Side-chain swaps in a nanobody designed against RlmH

The target is the rRNA large subunit m3Psi methyltransferase RlmH from Acidobacteriaceae, possibly a single domain of it: MNRQAGRTPAYAILLDSRGKEYSSEEFAGQIGRLRDEGTQRLVLAVGPADGWSPEARQRADLLLSLGRMTLPHQLARVVLAEQVYRAFTILAGHPYHSGH

The starting binder is a 122-residue nanobody, numbered sequentially along its chain: QVQLQESGGGLVQAGGSLRLSCAVSGSSFILLQSGWYRQAPGKQREFVASISGGGGTNYRDSVKGRFTISRDNAKNTVYLQMNSLKPEDTAVYYCNAIVMFLGDHIEVEYYWGQGTQVTVSS

Modelled complex:
């Protein structure tokens, strides 16, 4: 885990099978709320093969599940990146998130 | 890692036009969303317009039909065309950009420009 001095703390989302599951719309809602609340930085991490330590889970701001099936790390990253991109596409269709 | 440079502000008479630019520079990023906000003296910062990576746009109601946000993907530059300007549009205009980096972790970062002054005289 790479730390840089002086950097804005990130809102940490860990991918974990015991995390919360969302529809794409619900996930976009969470992303939009964080944006509107002034979040400057998000980190979304796919965990090690053995899963996250209890300490890492406790430090996370959100535990996220993509479902109960096991995905290889690279595929999970692609799915997660796609859902982040989709969240901002969804938010563009919901004008009340844009400061009205 | 990413830098925003705003330009195009200035003084204009009511009814005139200005085009603001926001150049987004950096390496290996995906632009998720960009937009413009404004802040007049003594007021809270308010949303003006946004554009998503897929091209979808949103506008504050008071600027619809007068302002147009657009993007030049080749230049990584976002524009705000402001027509039929009113004294009420006087403010410092800030560009923002939300970007994604695909490293070991997925990172989403929010960047703000330093602001450009727009003054509309009556």
């Amino acid at each position: 885990m790479n730390r840089q001095a002086g950097r804005t703390p990130a809102y940490a989302i860990l991918l974990d099978s015991r995390g919360k599951e969302y529809s794409s719309e619900e996930f976009a809602g969470q992303i939009g709320r964080l944006r509107d609340e002034g979040t400057q930085r998000l980190v979304l991490a796919v965990g090690p093969a053995d899963g996250w330590s209890p300490e890492a889970r406790q430090r996370a701001d959100l535990l996220l599940s993509l479902g109960r099936m096991t995905l290889p790390h690279q595929l999970a990253r692609v799915v997660l990146a796609e859902q982040v991109y989709r969240a901002f596409t969804i938010l563009a269709g919901h004008p009340y998130h844009s400061g009205h | 890692q990413v830098q925003l440079q705003e330009s195009g502000g200035g003084l204009v008479q009511a009814g005139g036009s200005l085009r603001l630019s926001c150049a987004v520079s950096g390496s290996s990023f995906i632009l998720l969303q960009s937009g413009w906000y404004r802040q007049a003296p003594g007021k809270q910062r308010e949303f003006v317009a946004s554009i998503s990576g897929g091209g979808g746009t949103n506008y504050r109601d008071s600027v619809k039909g007068r302002f147009t946000i657009s993007r030049d993907n080749a230049k990584n530059t976002v524009y705000l065309q402001m027509n039929s300007l009113k004294p009420e549009d006087t403010a410092v205009y800030y560009c923002n950009a939300i970007v994604m980096f695909l490293g070991d972790h997925i990172e989403v970062e929010y960047y703000w420009g330093q602001g450009t002054q727009v003054t509309v005289s009556s």

The site combines a target strand, including L42 and L44, with a helical face bearing A81, V84, Y85, F88 and A92. The binder's CDR3 pairs with the strand through the backbone of I106, V108 and Y110, while CDR1 and CDR2 meet the helix. All structures and outcomes here are computed predictions of the interface, not measurements. Each mutant is made from, and compared with, the template, meaning the best design so far.

Regarding the target, the L32E/E109D mutant is predicted to be a worse binder than the template. In CDR1, E32 still lies against target Y85 and F88, but puts a charge where leucine suited those rings. In CDR3, the shorter D109 gives up packing and a salt bridge with target R41, pairing with target R7 instead.

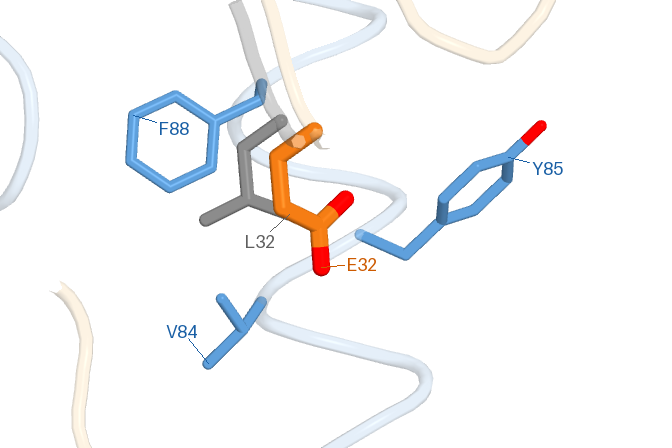
L32E beside target V84, Y85 and F88, with the old side chain gray, the new one orange and target residues blue. Only one of the repeated predictions is pictured each time, with dashes for its possible hydrogen bonds; a bond that most other predictions lack is treated as absent in the text.

The combination L32F/N58D/V108I is likely a large setback. F32 and I108 both reach target V84, but the binder shifts, I30 leaves target Y85 and M100 leaves V84. In CDR2, D58 retains little of the contact with target A92. The added bulk may crowd the helix.

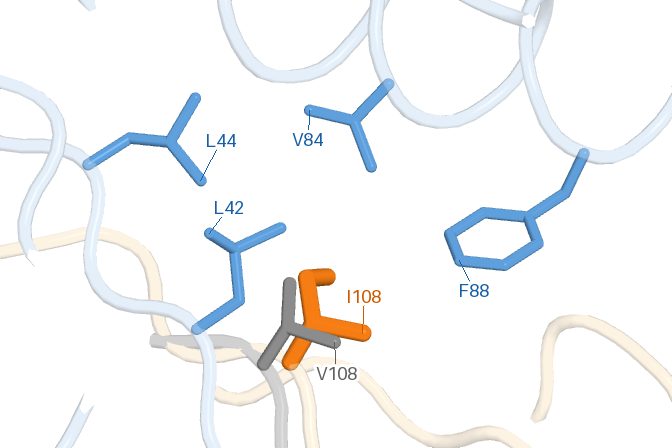
V108I with target L42, L44, V84 and F88.

Judged against the template, L32K/S52D/G56S confers greatly diminished predicted binding. K32 loses target F88, the CDR2 residues D52 and S56 find no stable partner, and the binder again shifts. Charges plausibly fit poorly on this largely nonpolar face.

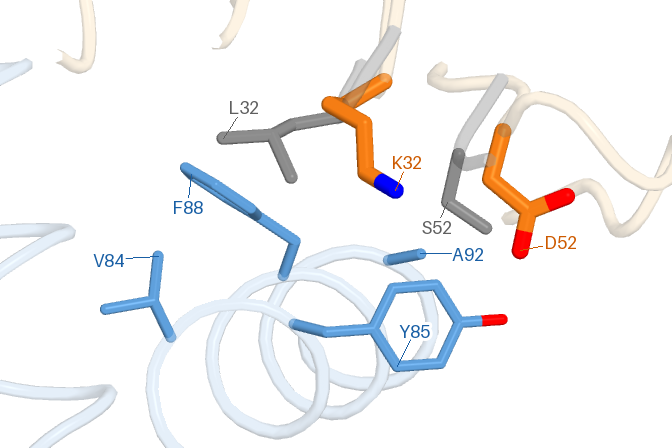
L32K and S52D with target V84, Y85, F88 and A92.

The binder bearing I98F/Y110R outperforms the template in the prediction. F98 keeps isoleucine's partners, target R35 and F88, and its ring may fill the space by them better. R110 trades tyrosine's packing on target R35 and T39 for a hydrogen bond to the R35 backbone, while still pairing with target Q40. Both CDR3 swaps enter the template.

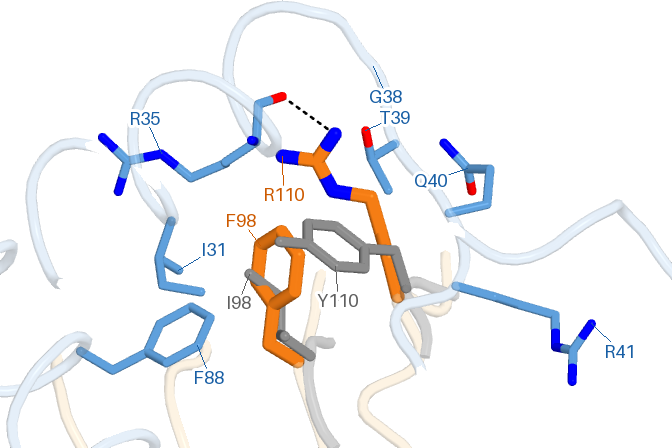
Y110R and I98F with target residues including R35, T39, Q40 and F88.

If this binder is edited by G54S/G56R/N58G/H105A, it is expected to bind more strongly. S54 hydrogen-bonds to target Y85 and T89, and the long R56 lies across target T89, A92 and G93, where glycine offered almost nothing. These gains probably outweigh G58's lost hydrogen bond to target A92 and A105's lost packing on target V43. All four swaps are carried forward.

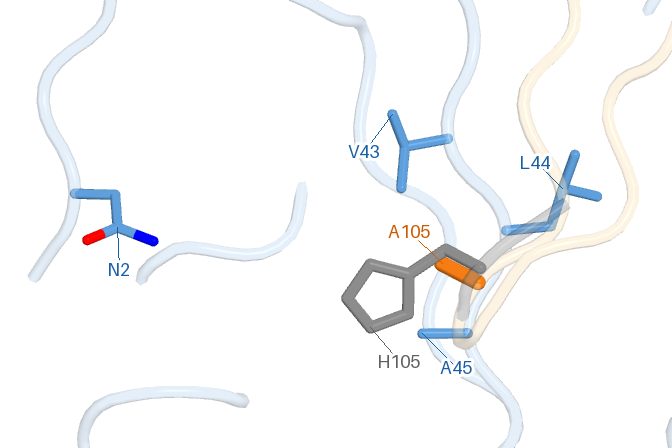
H105A with target N2, V43, L44 and A45.

Against this target, the L31Y/L32R/G53Q/L102T mutant is modelled as a far worse binder than the template. R32 abandons leucine's patch of target V84, Y85 and F88, and neither Y31 nor T102 settles on the target. Q53 rests on target Y85, but the hydrogen bonds from positions 53 and 54 disappear.

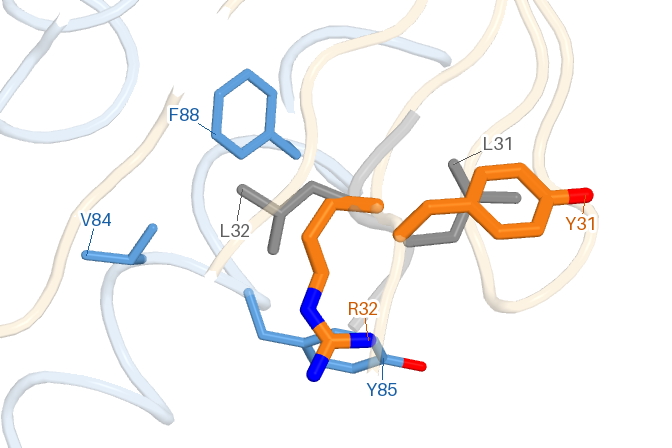
L32R and L31Y with target V84, Y85 and F88.

I30R/G53S/R56G is likely a setback. R30 and S53 only graze target Y85, which loses its hydrogen bonds to the binder's backbone at 53 and 54. G56 has no side chain to cover the end of the helix as arginine did.

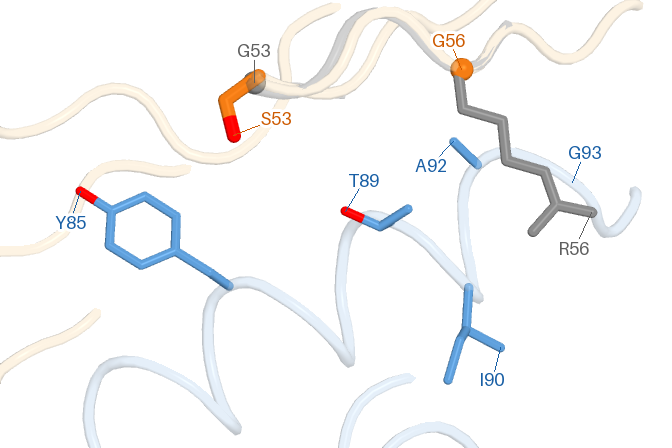
R56G and G53S with target Y85, T89, I90, A92 and G93.

Relative to the template, I30L/S54T/T57R/A105M confers diminished predicted binding. L30 loses target Y85, suggesting that shape matters here as well as hydrophobicity. T54 keeps the hydrogen bond to target T89 but not that to Y85. R57 stays peripheral, and M105 regains target V43 without rescuing the mutant.

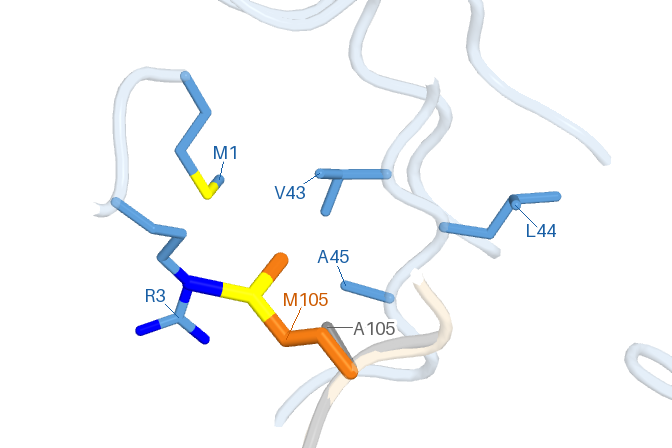
A105M with target M1, R3, V43, L44 and A45.

The binder bearing L32N/L102F/G103S/D104A is computed to underperform the template. At the CDR3 tip, F102 gains packing on target A81, and the backbones of S103 and A104 bond to target R77. The likelier cost is the polar N32, which keeps target F88 but loses V84 and Y85.

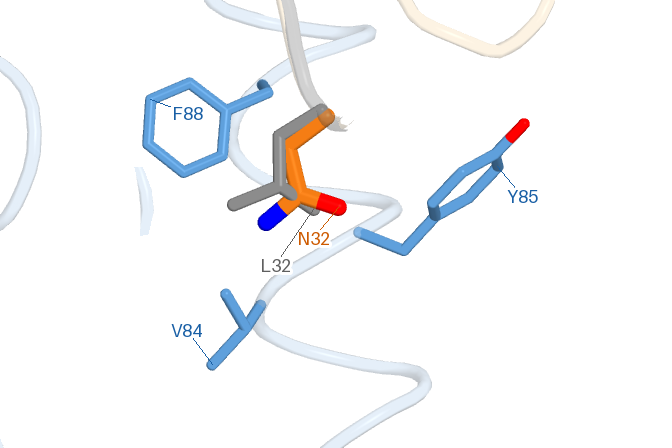
L32N with target V84, Y85 and F88.

Edited by S52T/R56W, the binder is expected to bind less strongly. T52 touches the helix as lightly as serine did. W56 merely brushes target T89 and A92, so a rigid ring seems unable to follow the surface as arginine's flexible chain does.

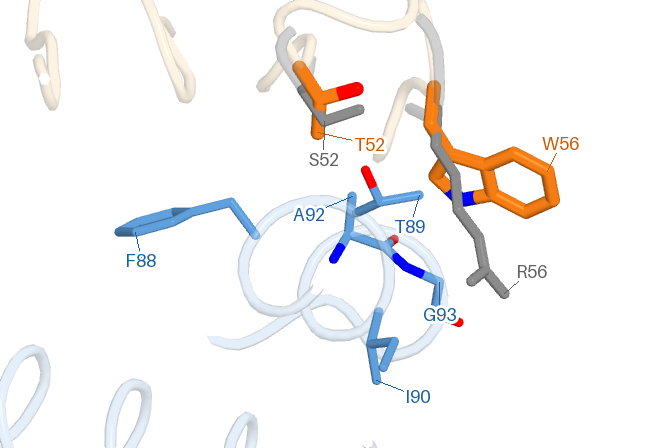
R56W and S52T with target F88, T89, I90, A92 and G93.

Regarding the target, the L32R/A105E/R110M mutant is a worse predicted binder than the template. R32 holds only target F88, and binder residues 30, 53 and 54 lose contacts with target Y85. E105 puts a charge against nonpolar target V43 and A45. M110 packs against target R35 and T39, but its side chain cannot donate arginine's hydrogen bond.

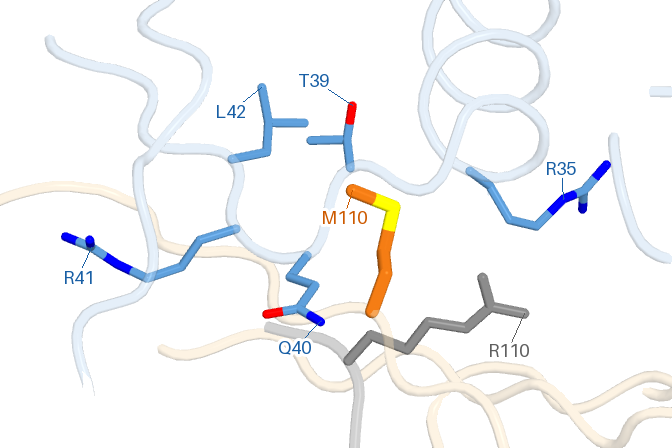
R110M with target R35, T39, Q40, R41 and L42.

R56Q/L102Q/E107Q is likely a wash. Q56, also flexible, still covers target A92 and G93, and position 102 remains marginal. Q107 forfeits a salt bridge to target R7, which therefore appears dispensable. The template is retained.

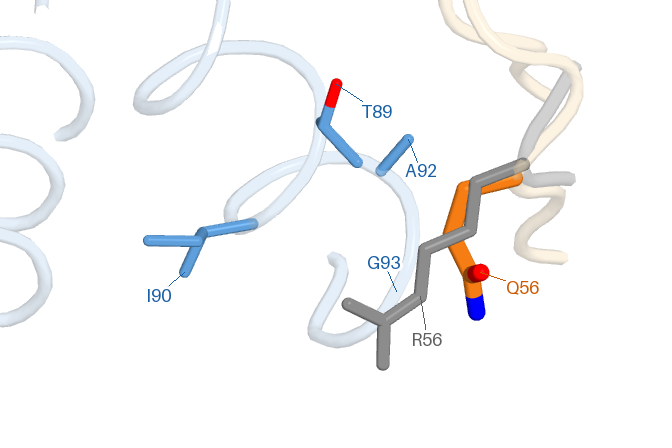
R56Q with target T89, I90, A92 and G93.

Judged against the template, F98Y/E107K confers essentially no change in predicted binding, and is not adopted. Y98 packs on target R35 and F88 as phenylalanine does. K107 reverses the charge and loses the bridge to target R7, again suggesting a tolerant position.

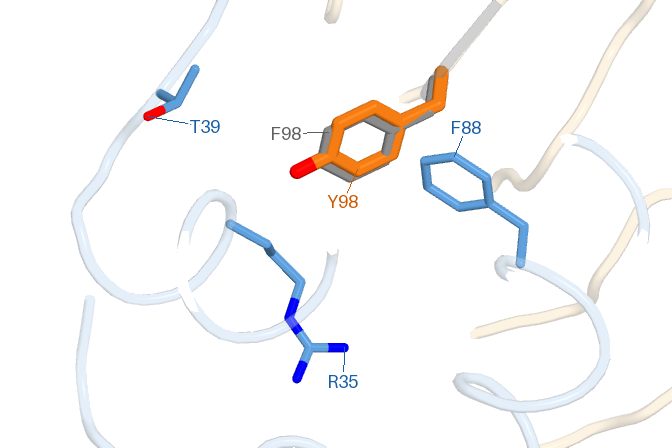
F98Y with target R35, T39 and F88.

The binder bearing S52R/G53V/L102N/A105V underperforms the template in the model. R52 reaches target L91 but brings its positive charge near target R35. V53 packs on target Y85 and F88, while the hydrogen bonds from 53 and 54 vanish. New contacts of N102 with target R77 and V105 with target V43 apparently do not compensate.

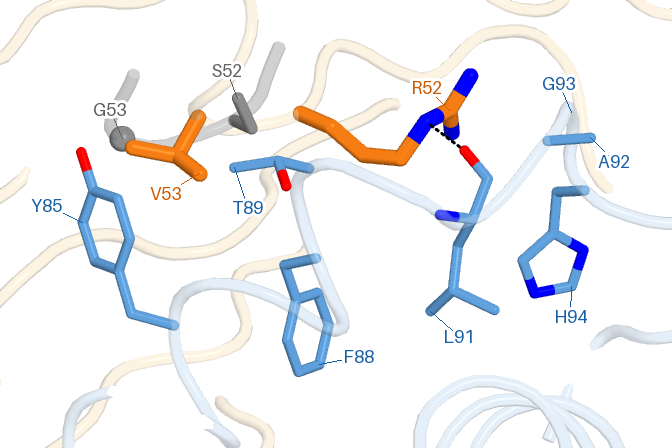
S52R and G53V with target residues including Y85, F88, T89 and L91.

If the binder is edited by G58L/Y59N/I106A/V108R, it is expected to bind far less strongly. No reliable placement emerges, so the new contacts are unknown. Positions 58 and 59 were peripheral, whereas I106 lay against target L44, L80 and A81, and V108 against target L42 and F88. Shrinking one and charging the other plausibly undoes this hydrophobic core.

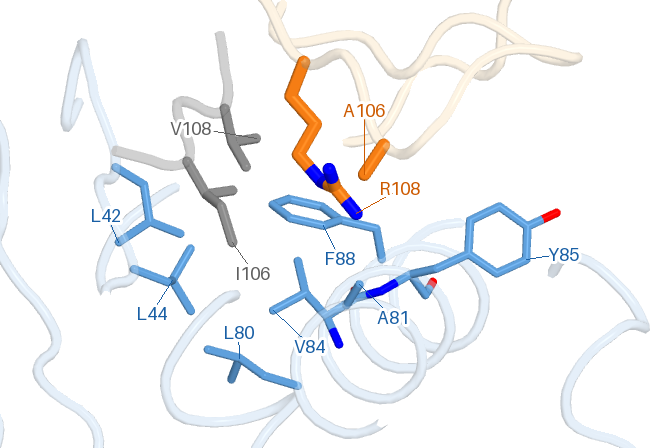
V108R and I106A with target residues including L42, L44, L80 and F88.

For this target, the S52G/G53K/T57I/E109T mutant is predicted to be a far worse binder than the template. G52 and I57 hardly meet the helix. K53 lies on target Y85, but the hydrogen bonds from 53 and 54 are lost again. The neutral T109 still touches target R41 but cannot form glutamate's salt bridges to it and R7.

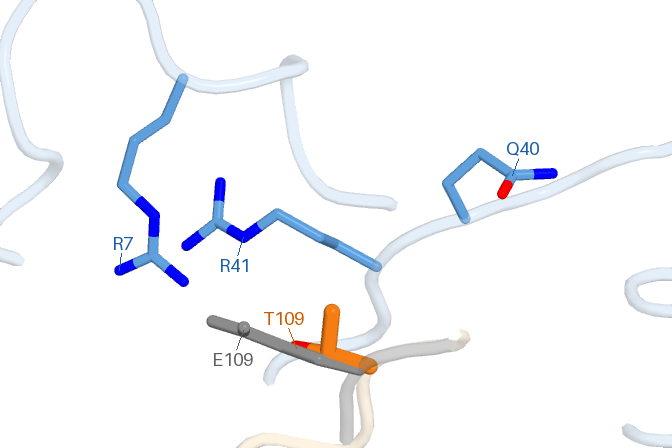
E109T with target R7, Q40 and R41.

Q33L/S50Y/S52A is likely an improvement. In CDR1, L33 exchanges a hydrogen bond to the backbone of target F88 for packing that extends to A92. In CDR2, Y50 spans a gap serine could not, lying on target A92 and P95 and hydrogen-bonding to target R35, while A52 settles against target T89. Fuller nonpolar coverage may explain the gain, and all three swaps join the template.

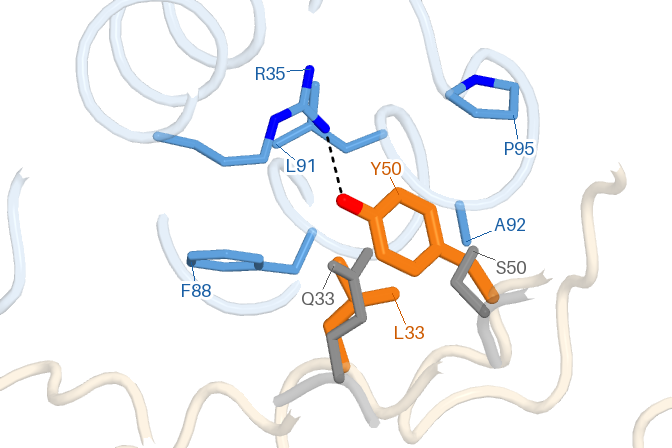
Q33L and S50Y with target R35, F88, L91, A92 and P95.

Compared with the template, T57K/G103P/E109D confers diminished predicted binding. K57 remains peripheral, and P103 preserves the backbone bond to target R77. The shorter D109 keeps a salt bridge to target R41 but loses its packing there and the bridge to R7, which may account for the decline.

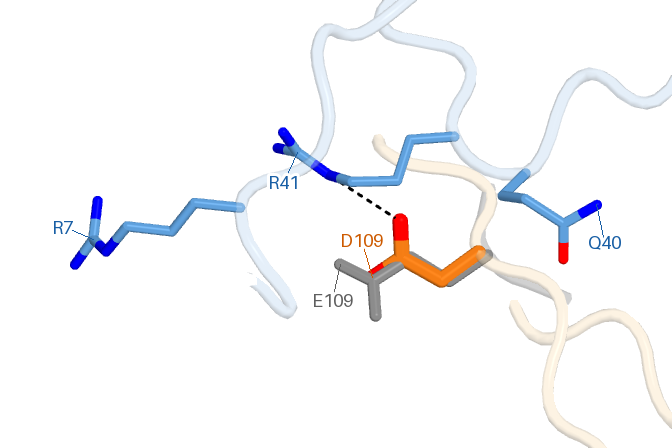
E109D with target R7, Q40 and R41.

The best design carries Q33L, S50Y, S52A, G54S, G56R, N58G, I98F, H105A and Y110R. Its interface is confidently modelled, and it is predicted to bind far better than the starting nanobody: QVQLQESGGGLVQAGGSLRLSCAVSGSSFILLLSGWYRQAPGKQREFVAYIAGSGRTGYRDSVKGRFTISRDNAKNTVYLQMNSLKPEDTAVYYCNAFVMFLGDAIEVERYWGQGTQVTVSS

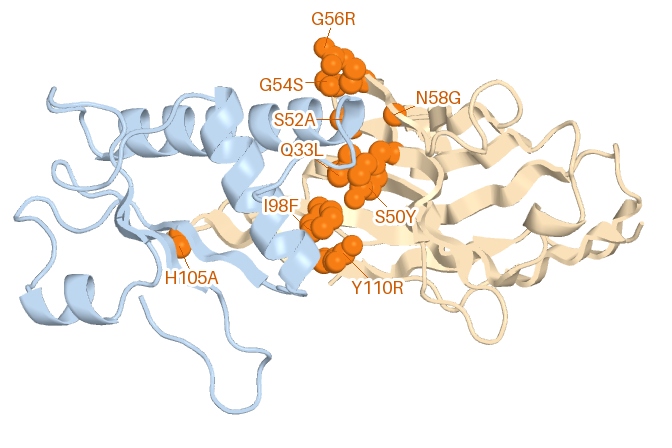
The final complex, with the target pale blue, the binder pale orange and side chains that differ from the start as orange spheres.

Because the swaps come in groups, preferences at single positions are inferences. The predictions favor a CDR3 paired with the target strand, with hydrophobic I106 and V108 between strand and helix, an aromatic ring at 98, and R110 bonding to the backbone of target R35. Glutamate at 109 appears to suit the target's arginines better than shorter residues do, whereas 107 tolerates either charge. Nothing tried improves on alanine at 105.

Along the helix, the predictions favor I30, L32 and L33 around target Y85 and F88, G53 and S54 for hydrogen bonding, Y50 over target A92 and P95, a small residue at 52, and a long, flexible one at 56. They disfavor charge, polarity or extra bulk at 32, any side chain tried at 53, and disruption of the hydrophobic pair at 106 and 108.